# A nanobody against a Desulfobacteraceae thioesterase

The target was a thioesterase from a Desulfobacteraceae bacterium.

Target sequence: MLKEMSAKEPFTRLLDIKTLEVKAGYARVQAKIVKDMLNIHSITHGGALFGLVDEAFELASNSHGRVALALNMNITFFASTGEGDVLTAEAKEVFRSNRTATYQIDVTKGEENLIAKCQALVYRKRQPLPGLEEGDKT

Starting nanobody, numbered sequentially like the target: QVQLVESGGGLVQAGDSLRLSCAASGRTDSVLVMGWFRQAPGKERERVASILLVDDKTDYADSVKGRFTISRDNAKRTLYLQMNTLKPEDTAVYYCAAYRVRYGMYWGQGTQVTVSS

Modelled complex:
Amino acid sequence: MLKEMSAKEPFTRLLDIKTLEVKAGYARVQAKIVKDMLNIHSITHGGALFGLVDEAFELASNSHGRVALALNMNITFFASTGEGDVLTAEAKEVFRSNRTATYQIDVTKGEENLIAKCQALVYRKRQPLPGLEEGDKT
Amino acid sequence: QVQLVESGGGLVQAGDSLRLSCAASGRTDSVLVMGWFRQAPGKERERVASILLVDDKTDYADSVKGRFTISRDNAKRTLYLQMNTLKPEDTAVYYCAAYRVRYGMYWGQGTQVTVSS
């Protein structure tokens, strides 16, 4: 019968990211920072911030129904956060061509407190997402 | 994790209609694609219909175009498959599926549809 793909879910459970909105070329996601996301200095681990950014980015870049593969992601951290903080990542498509697209992802606490920025580039495959019909390639 | 539970299958006669439902729970807010697949005895699982959740763009296998309609109710987190003009060759276990980027496909347990002539 159907096999649960549970081996691919442990990272998602750790971050507990909620999706607030997904549109063509856009996504907004949110997570609350918990104790397990902190580094040894008791501030939010950069890896947790990057995980939040990556979720928004992957939803936005794949929102057009085609497989999009990350080529480059550059993140800058502007402020620290800690346990109990609610962080929002917002991914916006800056430019899209047939083969590439670029995204800007901002992480905020509240509405205007900028925590991090990421610029990202994808390679856009002709291949549709799993579950969508792929016609004859010839 | 995403949990999918199908319902609405059964035994019907050729020409009848059935409506399948799929209740989705868990991390459904990050699902980009949902769809229906089916597997007949001795055959591989095949896609029946799919929907891209961003814009509700639908796609159908040629064998069901014009007879089956996929739809959803966002408020109830439910996916539907309306199956009209059923034929014996539509006999299969029907599976609801959901796709999350990076995590792959999640599958329901399936519901049996049997179409007698």

All structures and binding outcomes here were predicted by computation, and none was measured.

## CDR3 and CDR1

The first trial was R102L, in the nanobody's CDR3. The arginine had formed salt bridges with the target's helical residues D54 and E58 and rested against E58. Against the target, the swap made for a far worse predicted binder. The variant had no reliable pose, but leucine cannot pair with carboxylates, so the lost positive charge was the likely cause. The starting sequence remained the working design.

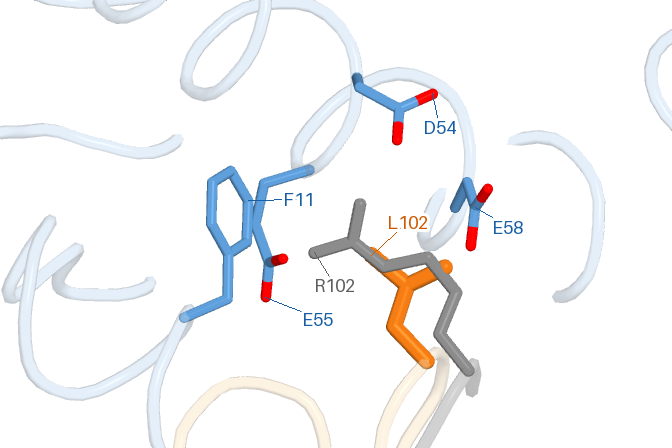
R102L, overlaid on the earlier pose near target D54, E55 and E58, with the old side chain gray, the new one orange and target residues blue. Each close-up shows one of several predicted models, with close polar atoms joined by dashes; some don't hold up in repeat predictions, and the text doesn't count them.

The next trial combined D29S in CDR1 with Y99V in CDR3. D29 had lain against target T19 and hydrogen-bonded to its backbone, while Y99 had covered target L129 and P130. The pair seemed to hurt predicted binding and was dropped. No convincing placement emerged. Both side chains became smaller and may have fallen short of their partners, but their effects could not be separated.

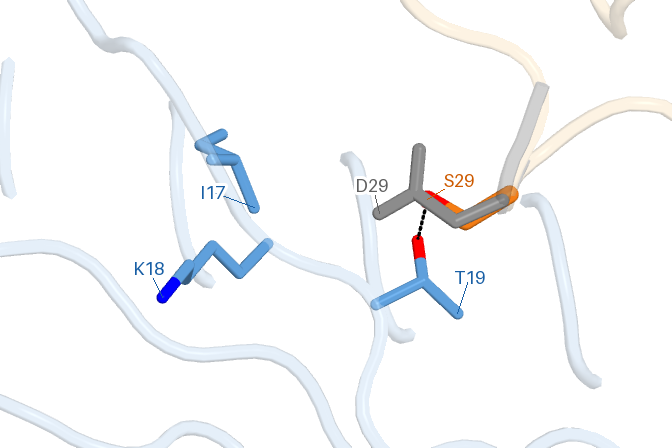
D29S beside target I17, K18 and T19.

## CDR2 and the tip of CDR1

V54Y replaced a CDR2 valine that sat against target K23 and S63. The predicted call was sharply reduced binding, and the valine stayed. The complex could not be modelled with confidence; a tyrosine ring was probably too large for a spot that suited a compact side chain.

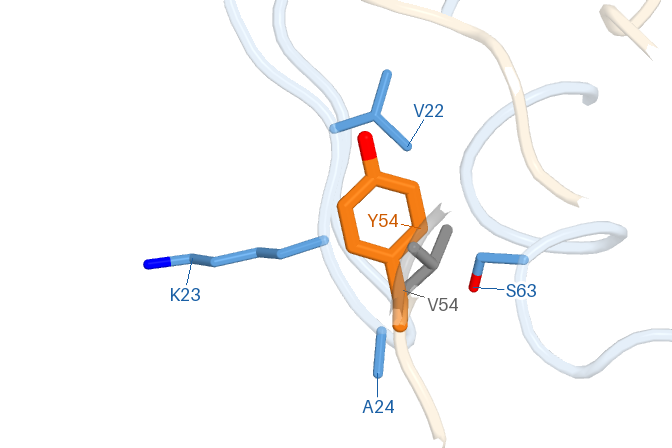
V54Y among target V22, K23, A24 and S63.

R27N changed a CDR1 arginine that made a salt bridge with target D16 and a hydrogen bond to the backbone of I17. It made for an essentially unchanged binder in the prediction and was not kept. The asparagine found no steady partner, and the nanobody's D29 lost its backbone bond to target T19, while framework F37 gained contact with target G131. Either that gain compensated, or those polar contacts contributed little.

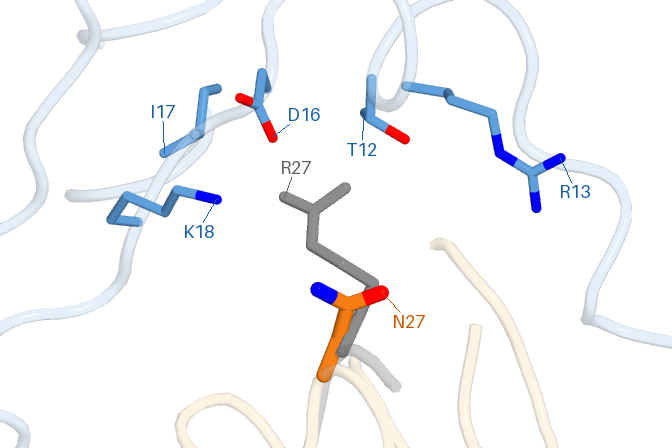
R27N near target R13, D16, I17 and K18.

L52D put an acid in CDR2 where leucine had touched target G65. This appeared to hurt modelled binding badly, so it was discarded. There was no trustworthy pose to inspect, but burying a carboxylate without a countercharge is costly, and this site probably needed a nonpolar group.

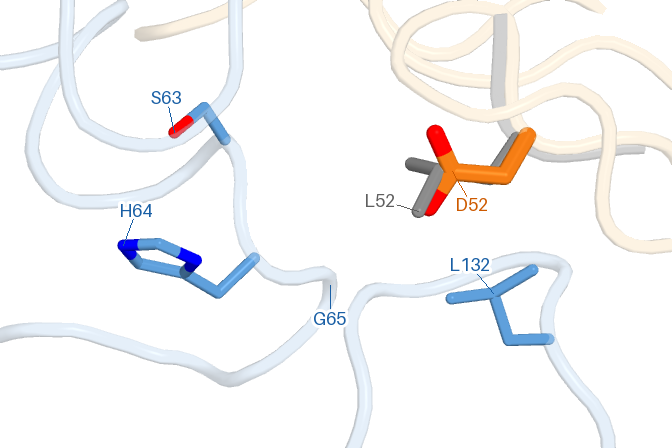
L52D, superimposed on the earlier pose, with target S63, H64, G65 and L132.

## Around target L129

Y99F and R100A were tried together in CDR3. Y99 had lain on target L129 and P130, whereas R100 had no consistent contact with the target. The predicted call was a large loss of binding, and neither was retained. No dependable pose resulted, and the earlier contacts did not explain the drop. The tyrosine hydroxyl or the arginine might have supported the loop's shape.

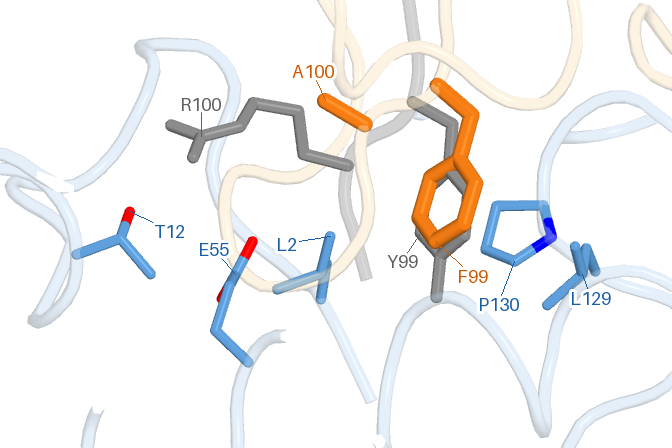
Y99F and R100A, with target L2, T12, E55, L129 and P130.

L52F returned to the CDR2 leucine that touched target G65. Against the target, it made for a better predicted binder and became the working design. The phenylalanine kept G65 and also reached S63, H64 and L132. A broad nonpolar ring probably filled space that leucine had left open, which also fitted the poor showing of aspartate there.

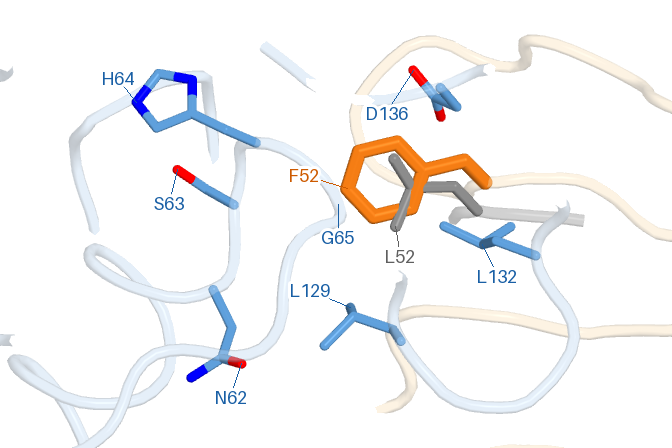
F52 from the L52F swap, among target S63, H64, G65, L129 and L132.

L32A in CDR1 was then paired with Y99F. L32 had nestled against target L59, N62 and L129, and Y99 against L129 and P130. The combination seemed to damage predicted binding severely and was set aside. Its pose was unresolved. Alanine would plausibly leave a cavity where leucine had been, though the accompanying Y99F prevented assigning the loss to it.

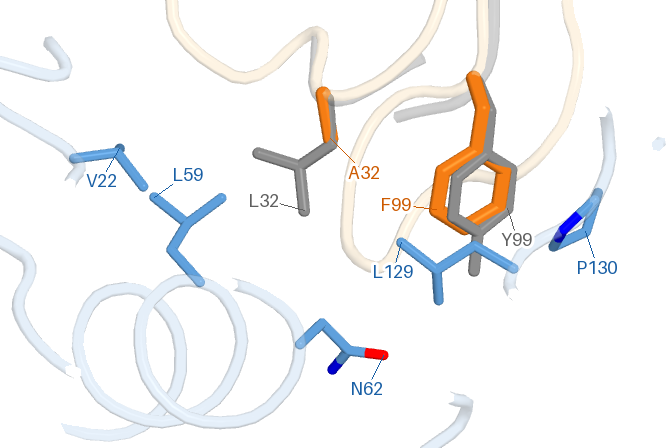
L32A and Y99F, laid onto the earlier pose, with target L59, N62, L129 and P130.

## CDR1 beside target E55 and L59

Another trial joined S30K to Y99F. In the working design, S30 only grazed target T19, E55 and L59, and Y99 still lay on L129 and P130. The prediction called for reduced binding, and the pair was not adopted. K30 formed a salt bridge with target E55 and a hydrogen bond to the I17 backbone, and F99 kept the tyrosine's contacts. However, the pose shifted, separating the nanobody's L32 from target L59 and its R47 from target G131. The new polar contacts may have cost packing elsewhere, although neither swap was tested alone.

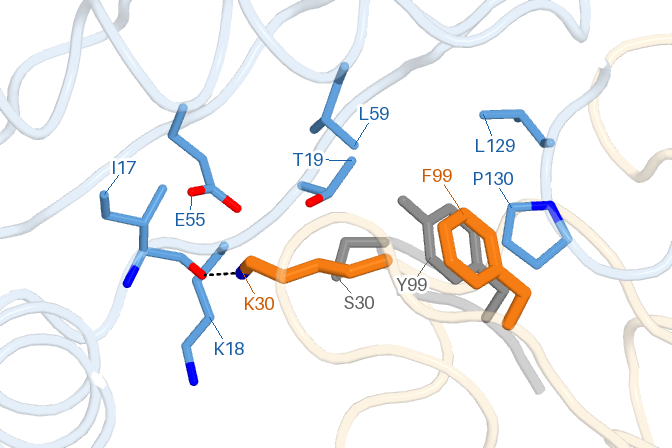
S30K and Y99F, with target I17, T19, E55, L59, L129 and P130.

S30V altered only that serine, with its light touch on target T19, E55 and L59. The result was a worse predicted binder, so serine stayed. Valine brushed the same residues just as lightly, leaving the contacts uninformative. A small polar residue may simply have suited this turn of the loop.

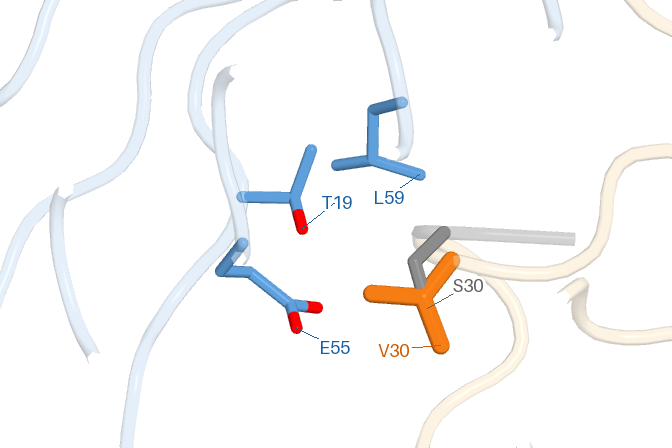
S30V next to target T19, E55 and L59.

## The target's C-terminal loop and acidic helix

S50R replaced a CDR2 serine that hydrogen-bonded to the backbone of target G131. It seemed to hurt predicted binding greatly and was left behind. The variant gave no credible pose. With the target's backbone so close, there was probably no room for arginine, despite the acidic residues farther along that loop.

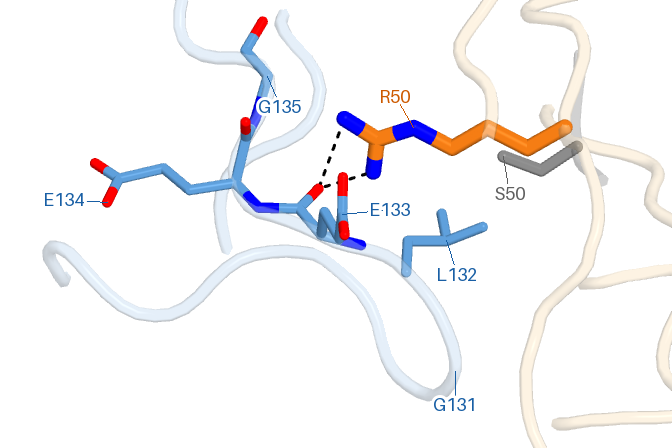
S50R alongside the target loop from G131 to G135.

K57R in CDR2 came together with R102K in CDR3. K57 had formed a salt bridge with target D136, and R102 with target D54 and E58. The predicted call was enhanced binding, and both swaps entered the working design. R57 gave up D136 and hydrogen-bonded to the backbone of target H64. K102 kept the salt bridge to D54 and still leaned on E58, without the ion pair. Which swap helped was unknown, but lysine preserved the charge that leucine had removed, supporting the idea that position 102 needed a cation.

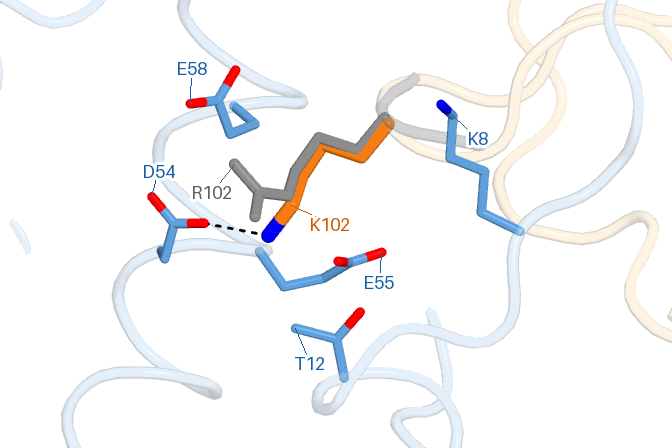
R102K near target D54, E55 and E58.

## Polar contacts at target T19, T12 and E133

D29E lengthened the CDR1 aspartate, which lay against target T19 and hydrogen-bonded to both its backbone and side chain. This made for about the same predicted binder, and aspartate was retained. Glutamate still touched T19 but made neither bond. As with R27N, that suggested these hydrogen bonds added little, perhaps because water could replace them.

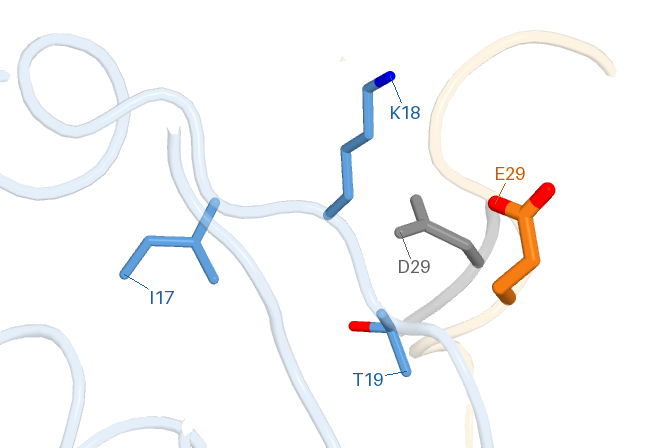
D29E with target I17, K18 and T19.

Y103F removed the hydroxyl from a CDR3 tyrosine that hydrogen-bonded to target T12. The swap appeared neutral for predicted binding and was not carried forward. Phenylalanine rested against T12 instead, so the ring alone was apparently sufficient.

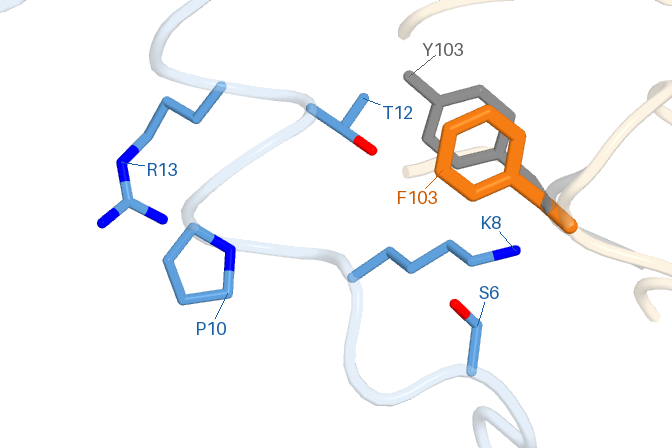
Y103F near target K8, P10, T12 and R13.

D59G removed the side chain of a CDR2 aspartate that pressed against target E133 and hydrogen-bonded to its backbone. The predicted call was improved binding, and the swap joined the working design. Glycine itself only skimmed target D136, but other nanobody residues gained contacts: framework R47 formed a salt bridge with D136, F52 reached target L129, and T58 made a backbone-to-backbone hydrogen bond with target K137. Taking an acid away from E133 and D136 probably eased repulsion and let the target's tail settle closer.

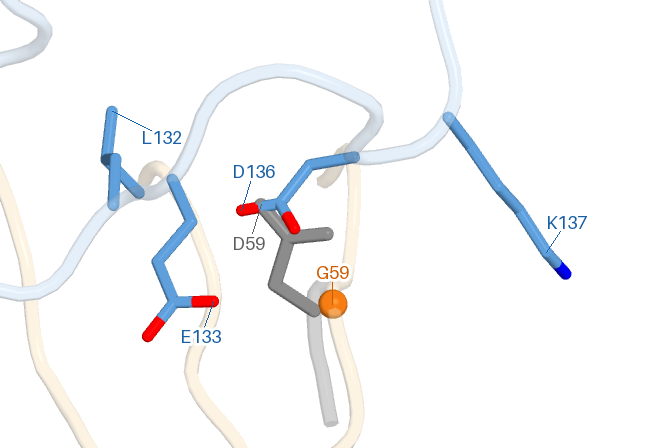
D59G beside target L132, E133, D136 and K137.

## What this target wants from a binder

The best design carried L52F, K57R, D59G and R102K. It was predicted to bind far better than the starting nanobody, with a confidently modelled interface.

Final sequence: QVQLVESGGGLVQAGDSLRLSCAASGRTDSVLVMGWFRQAPGKERERVASIFLVDDRTGYADSVKGRFTISRDNAKRTLYLQMNTLKPEDTAVYYCAAYRVKYGMYWGQGTQVTVSS

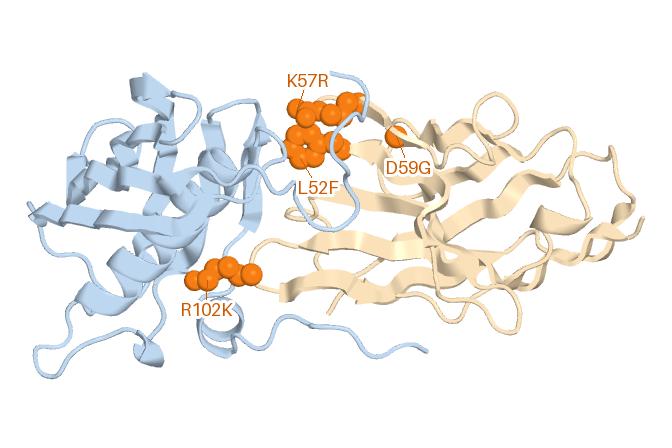
The whole final complex, with the target pale blue, the nanobody pale orange and the side chains changed from the start as orange spheres.

The predictions favored nonpolar packing around the target's L59, N62 to G65, and L129 to L132. On the nanobody, that meant an aromatic ring at 52, supported by L32, V33 and Y99. Every variant that changed L32 or Y99 fared worse, though always with a second swap present. Small side chains were preferred nearby: serine at 50 against the target's G131 backbone, valine at 54, and serine at 30.

They also favored complementing the target's acids, with a positive residue at nanobody position 102 facing target D54 and E58, and R47 facing target E133 and D136. Glycine beat aspartate at nanobody position 59, and arginine at 57 belonged to an improved pair. Positions 27, 29 and 103 tolerated the single swaps tried, even when hydrogen bonds were lost.

The changes to avoid, by these predictions, were removing the charge at 102, placing an acid at 52 or 59, and adding bulk at 30, 50 or 54.